# Fitting a nanobody to the toxin RelE

An arginine on a helix of RelE, an addiction module toxin from Pseudomonadota, offers a binder both a positive charge and a long stem to pack against. Here a script varies a nanobody aimed at that site. All structures and binding effects are computed, and none has been tested experimentally.

Target sequence: MARVEWTKHALKQLKSIPGNYRKAISEKISMLQRYPALVANLDIKKMAGGEGEFRMRVGDYRVIYRIENGEPVVITIQRIARRTSTTY

Starting nanobody: QVQLVQSGGGLVQAGGSLRLSCAASVRVSDLAGVGWYRQAPGKQRELVADIWSSGLTNYADSGKGRFTISRDNAKNTVYLQMNRLKPEDTAVYYCHALLHFFVNDDAWGQGTQVTVSS

Folding the sequences together gives this model.
């Protein structure tokens, strides 16, 4: 099981998202808490640029996160953005 | 505190079926997600299946097509139906609940032995 942590920026973004999408995003993020189990069932890609960031798609949104190995493993949600032609 | 009480394990011949039950002390519809893990002797605990408050289900490859997770809100119970059981399915099975989305607050059932004889 991984611990999920949030940047202040990511929490603010989550709160600004409409309620039905916010619930869906929260559910998928909670599925990350089961890391490494069943992550292949999530729409995840490693992001370019060598920053060690991953992107998970949830509907029209992208969740950007990092994984830090340890006891426990820590997953930090960096930012949540609506899918456009670019998401950083 | 949420309590999870498991039942339905036991000894079964290969090719047989078992249904595991996990009864919660709260409404299962109020839980963010419920999953079944298993641990065979000398192995790491592995997630077998989960069901989320939205009704979304996920299955590990080891039980895909043979196992079905379901939820009965009236009985506050989550089930794991296991069909076409194999000796490799022998393990202690644990139910696990996330109480709230992404809050680091969870509960475990007491564990149920499943033994599949050849």
């Amino acid at each position: 099981m991984a611990r999920v942590e949030w940047t202040k920026h990511a929490l603010k973004q989550l709160k600004s998202i409409p309620g039905n999408y916010r619930k869906a995003i929260s559910e998928k993020i909670s599925m990350l808490q089961r890391y490494p189990a069943l992550v292949a069932n999530l729409d995840i890609k490693k992001m370019a640029g060598g920053e060690g960031e991953f992107r998970m798609r949830v509907g029209d949104y992208r969740v950007i996160y990092r994984i830090e190995n340890g006891e426990p493993v820590v997953i930090t949600i960096q930012r949540i953005a609506r899918r456009t032609s670019t998401t950083y | 505190q949420v309590q999870l009480v498991q039942s339905g394990g036991g000894l079964v011949q290969a090719g047989g079926s078992l249904r595991l039950s996990c009864a919660a002390s709260v409404r299962v519809s109020d839980l963010a997600g419920v999953g079944w893990y298993r641990q065979a002797p000398g192995k790491q605990r592995e997630l077998v299946a989960d069901i989320w408050s939205s009704g979304l289900t996920n299955y590990a490859d080891s039980g895909k097509g043979r196992f079905t997770i379901s939820r009965d809100n009236a009985k506050n119970t989550v089930y794991l139906q296991m069909n076409r059981l194999k000796p490799e399915d022998t393990a202690v099975y644990y139910c696990h609940a996330l109480l709230h989305f992404f809050v680091n607050d969870d509960a475990w059932g007491q564990g149920t032995q499943v033994t599949v004889s050849s």

Numbering is sequential along each chain, without an antibody scheme. The starting nanobody is the first lead.

## Round 1

Problem: Binder CDR3 residue Asn104 packs on target Arg3 and hydrogen-bonds to Gln33, while binder Asp106 grazes target Met1. What is the net effect on binding of changing asparagine 104 and aspartate 106 to tyrosine?

Solution: No appreciable effect is predicted, so the lead stays. Tyr104 lies against target Ala2 and Arg3, perhaps offsetting the lost hydrogen bond. Tyr106 finds no lasting partner.

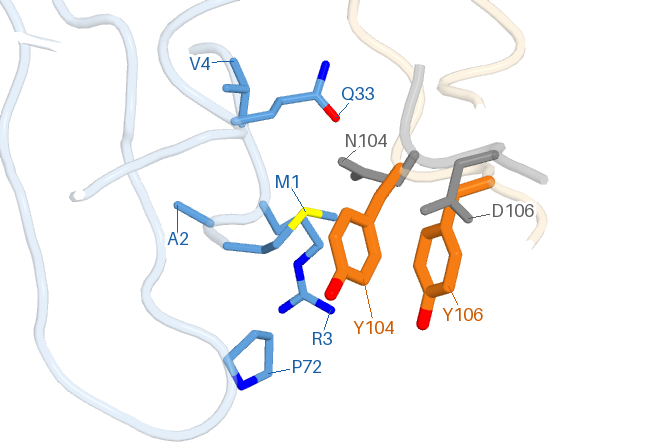
Tyrosines 104 and 106 near target Met1, Arg3 and Gln33, with old side chains gray, new ones orange and target residues blue. Throughout, dashed lines are the polar contacts of just the one model drawn; the text goes by what most predictions agree on, which may be fewer bonds.

## Round 2

Problem: Binder Asn58, in CDR2, only brushes target Met31, Leu38 and Asn41. Is asparagine 58 to phenylalanine an improvement or a regression?

Solution: A predicted improvement, and it becomes the current lead. Phe58 packs on all three residues, probably because a ring suits this largely hydrophobic patch better than a small amide. Elsewhere, binder Asn104 loses its hydrogen bond to target Gln33.

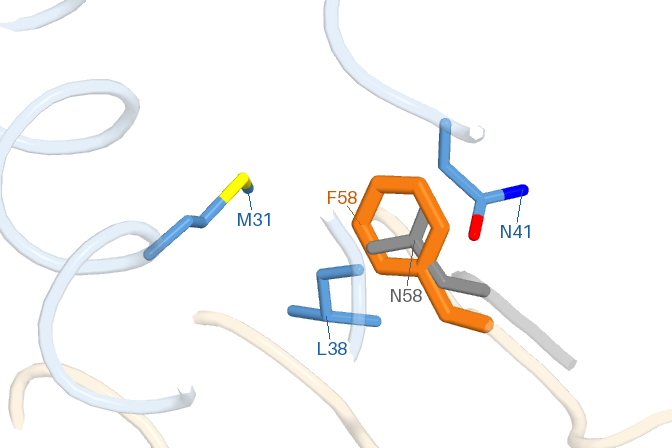
Asparagine 58 to phenylalanine beside target Met31, Leu38 and Asn41.

## Round 3

Problem: Binder Gly35, in CDR1, grazes target Arg34. Binder Asn104 now rests on target Arg3 and Val4, hydrogen-bonding to the latter's backbone. Is changing glycine 35 and asparagine 104 to tryptophan worth pursuing?

Solution: No, predicted binding is far worse. No reliable pose emerges. Tryptophan may crowd the space around Arg34, but either substitution could be responsible.

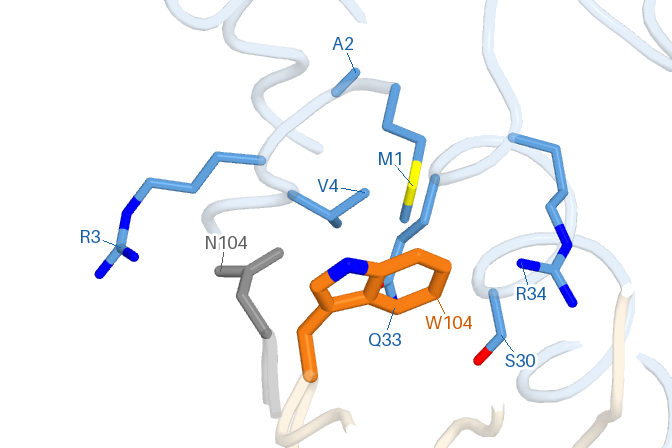
Asparagine 104 to tryptophan, overlaid on the earlier pose near target Arg3, Val4 and Gln33.

## Round 4

Problem: Binder Ser54, in CDR2, makes backbone and side-chain hydrogen bonds with target Glu27. In which direction does serine 54 to arginine push binding?

Solution: Sharply downward, in the model. Arg54 lies against target Ala24 and Glu27 without forming a salt bridge. Both hydrogen bonds vanish, as does one from binder Ser53. An opposite charge apparently cannot replace serine's close fit.

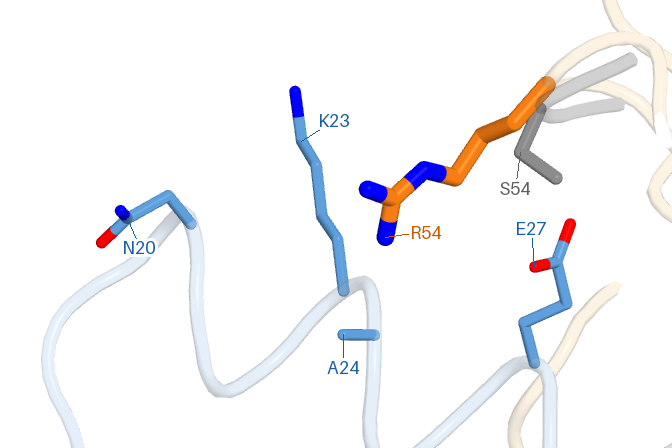
Serine 54 to arginine beside target Ala24 and Glu27.

## Round 5

Problem: Binder Val103 skims target Gln33, and binder Asn104 holds target Arg3 and Val4. Explain whether valine 103 to histidine with asparagine 104 to leucine gains or loses affinity.

Solution: It loses much of its predicted affinity. The complex cannot be modelled confidently. Leucine's side chain cannot hydrogen-bond to Val4, which may matter, though histidine's role is unresolved.

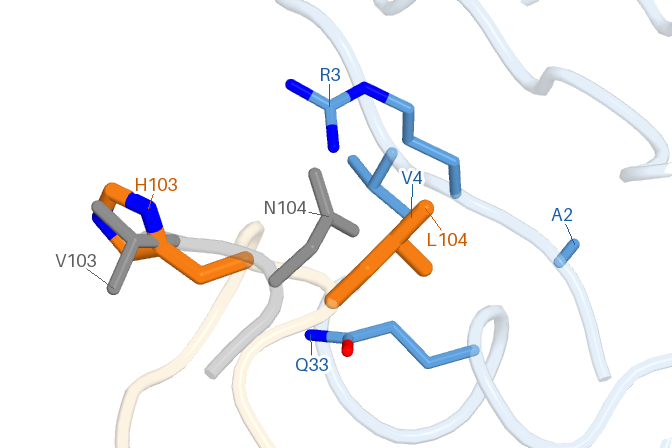
Histidine 103 and leucine 104, overlaid on the earlier pose near target Arg3, Val4 and Gln33.

## Round 6

Problem: Binder Ser53 hydrogen-bonds to target Glu27 through backbone and side chain, while binder Leu98, in CDR3, packs on target Gln33 and Arg34. What is the net effect of serine 53 to leucine with leucine 98 to isoleucine?

Solution: A large predicted gain, and both enter the current lead. Leu53 keeps only the backbone bond, and Ile98 keeps the same partners. Packing on Arg34 shifts from binder Trp52 to Leu47. These contacts do not explain the gain, and neither substitution can be credited alone.

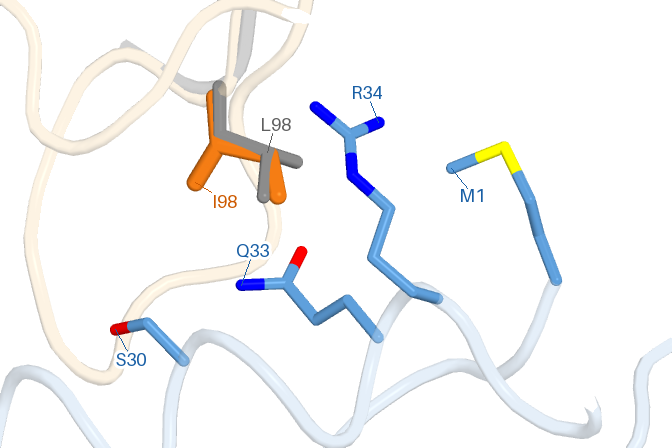
Leucine 98 to isoleucine beside target Gln33 and Arg34.

## Round 7

Problem: Binder Ser54 hydrogen-bonds to target Glu27, and binder Ile98 leans on target Gln33 and Arg34. Is serine 54 to asparagine with isoleucine 98 to valine an improvement or a regression?

Solution: A large predicted regression. The model gives no trustworthy pose. Asparagine could disturb the fit at Glu27, or the shorter valine could leave a gap.

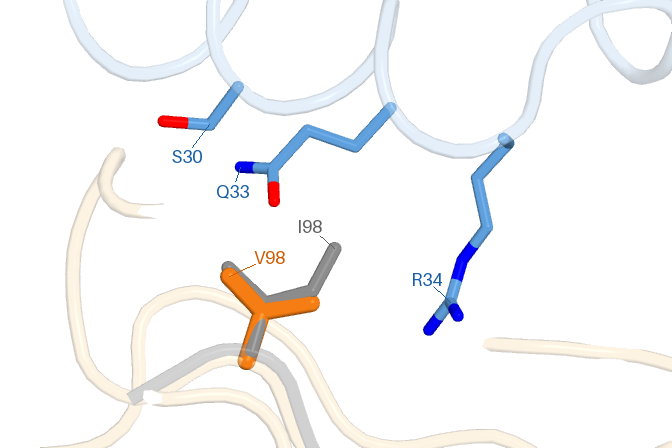
Isoleucine 98 to valine, overlaid on the earlier pose near target Gln33 and Arg34.

## Round 8

Problem: Binder Gly33, in CDR1, brushes target Arg34, while binder Phe58 covers target Met31, Leu38 and Asn41. Is glycine 33 to phenylalanine with phenylalanine 58 to leucine worth pursuing?

Solution: No, it is expected to bind far worse. Its placement is uncertain. Added bulk near Arg34 and reduced coverage of the hydrophobic patch are both plausible causes.

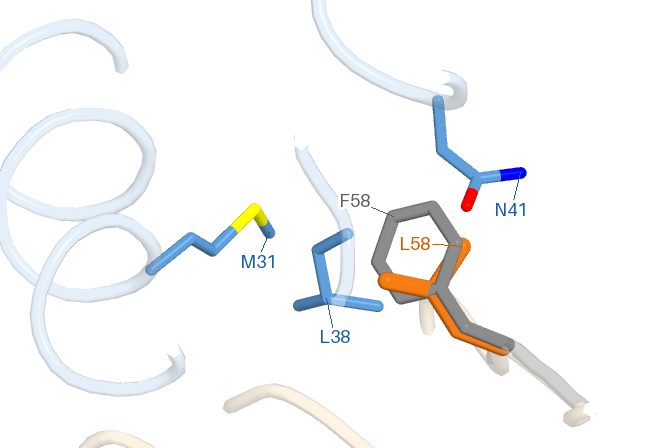
Phenylalanine 58 to leucine, overlaid on the earlier pose near target Met31, Leu38 and Asn41.

## Round 9

Problem: Binder Ser54 hydrogen-bonds to target Glu27, and binder Asn104 to the backbone of target Val4. Which way does serine 54 to threonine with asparagine 104 to isoleucine push binding?

Solution: Steeply downward, by prediction. Thr54 keeps both bonds and adds packing on Glu27. Ile104 packs on target Arg3 and Val4 but lacks the hydrogen bond. That loss may be the cause, though threonine's extra methyl is not ruled out.

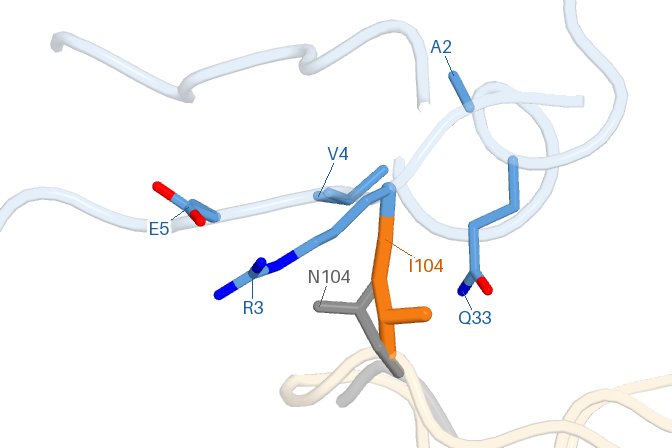
Asparagine 104 to isoleucine beside target Arg3 and Val4.

## Round 10

Problem: Binder Phe58 covers target Met31, Leu38 and Asn41. Binder His96, in CDR3, packs on target Met1 and hydrogen-bonds to Arg34. Explain whether changing phenylalanine 58 and histidine 96 to tryptophan gains or loses affinity.

Solution: Computed affinity falls greatly. No dependable pose is found. Either ring may be too large, and tryptophan cannot accept a hydrogen bond from arginine as histidine can.

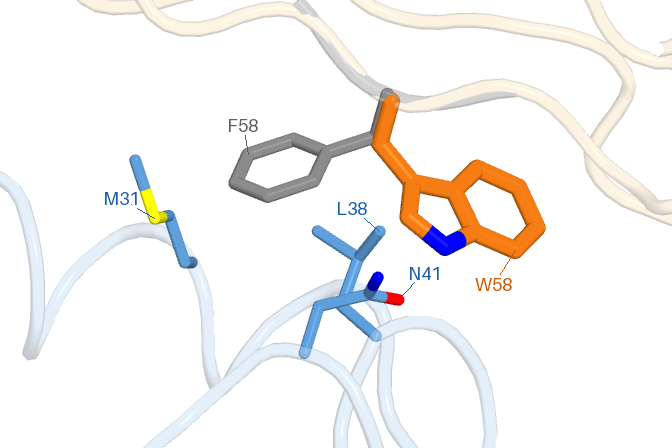
Phenylalanine 58 to tryptophan, overlaid on the earlier pose near target Met31, Leu38 and Asn41.

## Round 11

Problem: Binder Ser54 hydrogen-bonds to target Glu27, while binder Phe101, in CDR3, packs on target Ser26 and Glu27. What is the net effect of serine 54 to arginine with phenylalanine 101 to leucine?

Solution: A large predicted loss. The binder has no convincing placement. Arg54 is the likelier cause, since it fares badly alone in round 4.

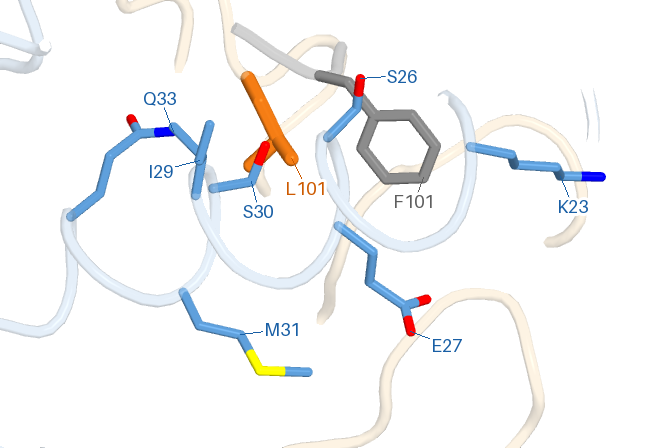
Phenylalanine 101 to leucine, overlaid on the earlier pose near target Ser26 and Glu27.

## Round 12

Problem: Binder Phe101 rests on target Ser26 and Glu27. Is phenylalanine 101 to leucine, alone, an improvement or a regression?

Solution: Neither; it is predicted to perform about on par, so the lead stays. Leu101 packs only on Ser26. The ring seems dispensable, which further implicates Arg54 in round 11.

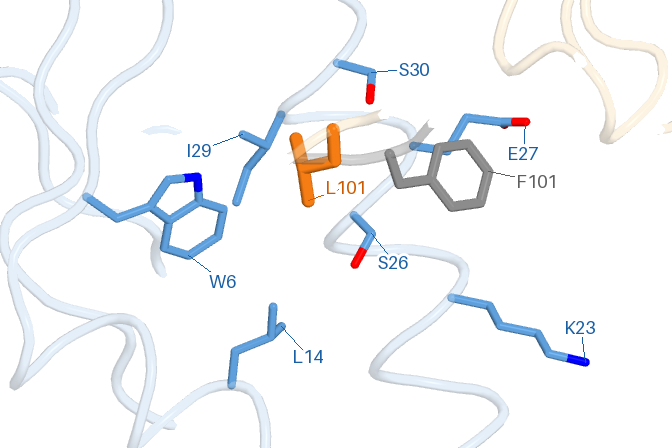
Phenylalanine 101 to leucine near target Ser26 and Glu27.

## Round 13

Problem: Binder Phe102 packs on target Trp6, Leu14 and Ser26, with backbone hydrogen bonds to Trp6 and Ser30. Binder Val103 grazes target Gln33. Is phenylalanine 102 to leucine with valine 103 to serine worth pursuing?

Solution: Yes, it is predicted to bind better and becomes the current lead. Leu102 keeps the packing partners but loses those bonds, while Ser103 gains a backbone hydrogen bond with Gln33. Leucine may fit the hydrophobic surface better, or serine may help position the loop; the pair cannot be separated.

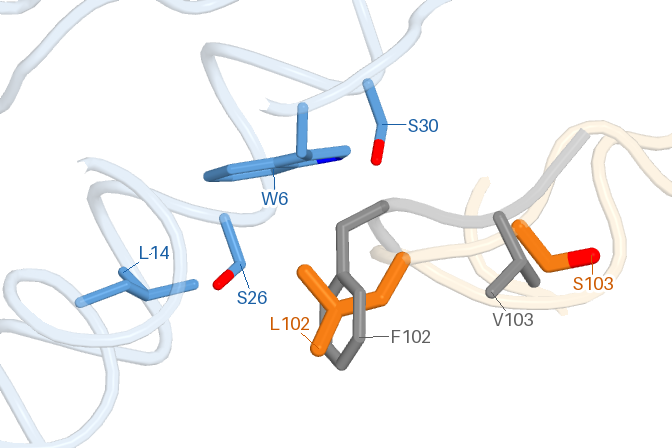
Leucine 102 and serine 103, with target Trp6, Leu14, Ser26 and Ser30.

## Round 14

Problem: In CDR2, binder Asp50 forms a salt bridge with target Arg34, and binder Leu56 packs on target Met31. In which direction does aspartate 50 to tyrosine with leucine 56 to arginine push binding?

Solution: Far downward, by prediction. The pose is unresolved. Removing Arg34's charge partner and placing a charge beside Met31 could each be costly.

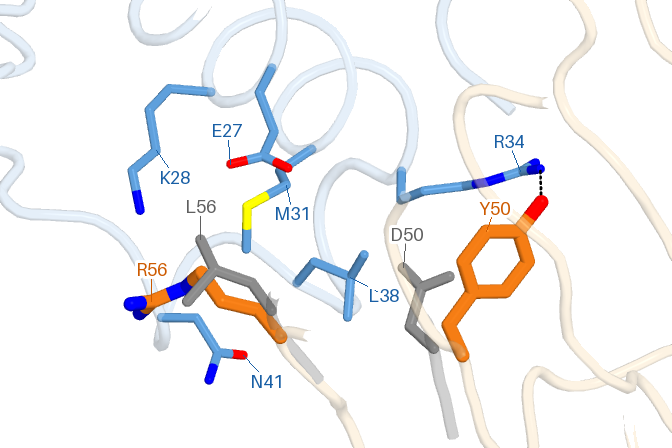
Tyrosine 50 and arginine 56, overlaid on the earlier pose near target Met31 and Arg34.

## Round 15

Problem: Binder Phe101 now contacts target Lys23, Ser26 and Glu27. Explain whether phenylalanine 101 to asparagine gains or loses affinity.

Solution: Neither; predicted affinity is roughly conserved, and the lead stays. Asn101 packs on Ser26 and hydrogen-bonds to target Ser30. Given leucine's similar result, this position appears tolerant of both polar and nonpolar side chains.

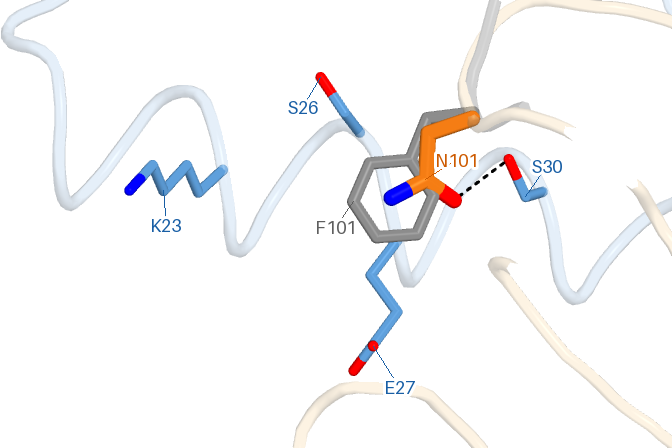
Phenylalanine 101 to asparagine near target Lys23, Ser26, Glu27 and Ser30.

## Round 16

Problem: Binder Gly35 makes glancing contact with target Arg34. What is the net effect of glycine 35 to aspartate?

Solution: A large predicted loss. No credible pose shows why. Despite the complementary charge, there may be too little room for a side chain, consistent with the tryptophan variant in round 3.

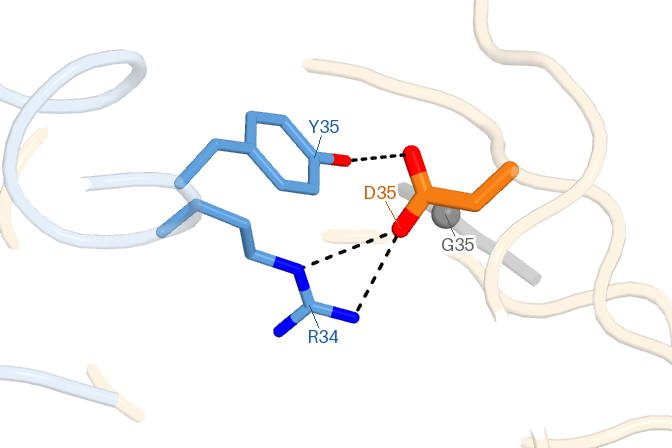
Glycine 35 to aspartate, overlaid on the earlier pose near target Arg34 and Tyr35.

## What this target wants

The best design carries Leu53, Phe58, Ile98, Leu102 and Ser103. It has a confidently modelled interface and is predicted to bind far better than the start.

Final nanobody: QVQLVQSGGGLVQAGGSLRLSCAASVRVSDLAGVGWYRQAPGKQRELVADIWLSGLTFYADSGKGRFTISRDNAKNTVYLQMNRLKPEDTAVYYCHAILHFLSNDDAWGQGTQVTVSS

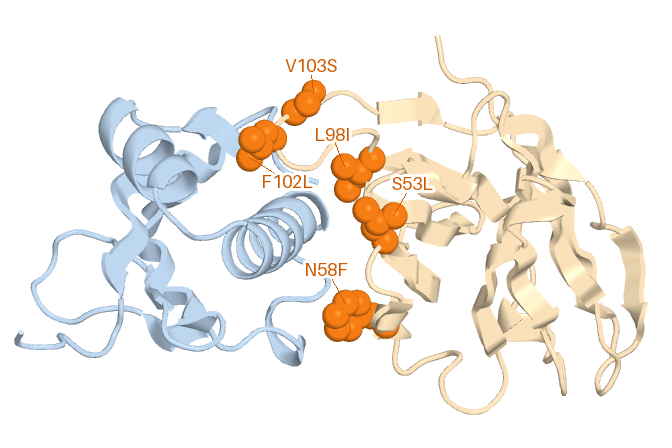
The final complex, with target pale blue, binder pale orange and side chains differing from the start as orange spheres.

Around target Arg34, the predictions favor a salt bridge from binder Asp50, hydrogen bonds from Tyr37 and His96, and packing from Leu47 and Ile98. At target Glu27, they favor binder Ser54 and the backbone of position 53.

Hydrophobic binder residues supply much of the remaining modelled interface: Trp52, Leu56 and Phe58 around target Met31, and Leu102 against target Trp6 and Leu14. Binder Ser103 and Asn104 add hydrogen bonds to target Gln33 and Val4, while binder position 101 is permissive.

The predictions disfavor arginine at binder position 54 and aspartate at 35, even though each sits near an opposite charge. Bulk at binder positions 33, 35, 50 or 96 and aliphatic residues at 104 also look risky, but that evidence comes only from paired substitutions.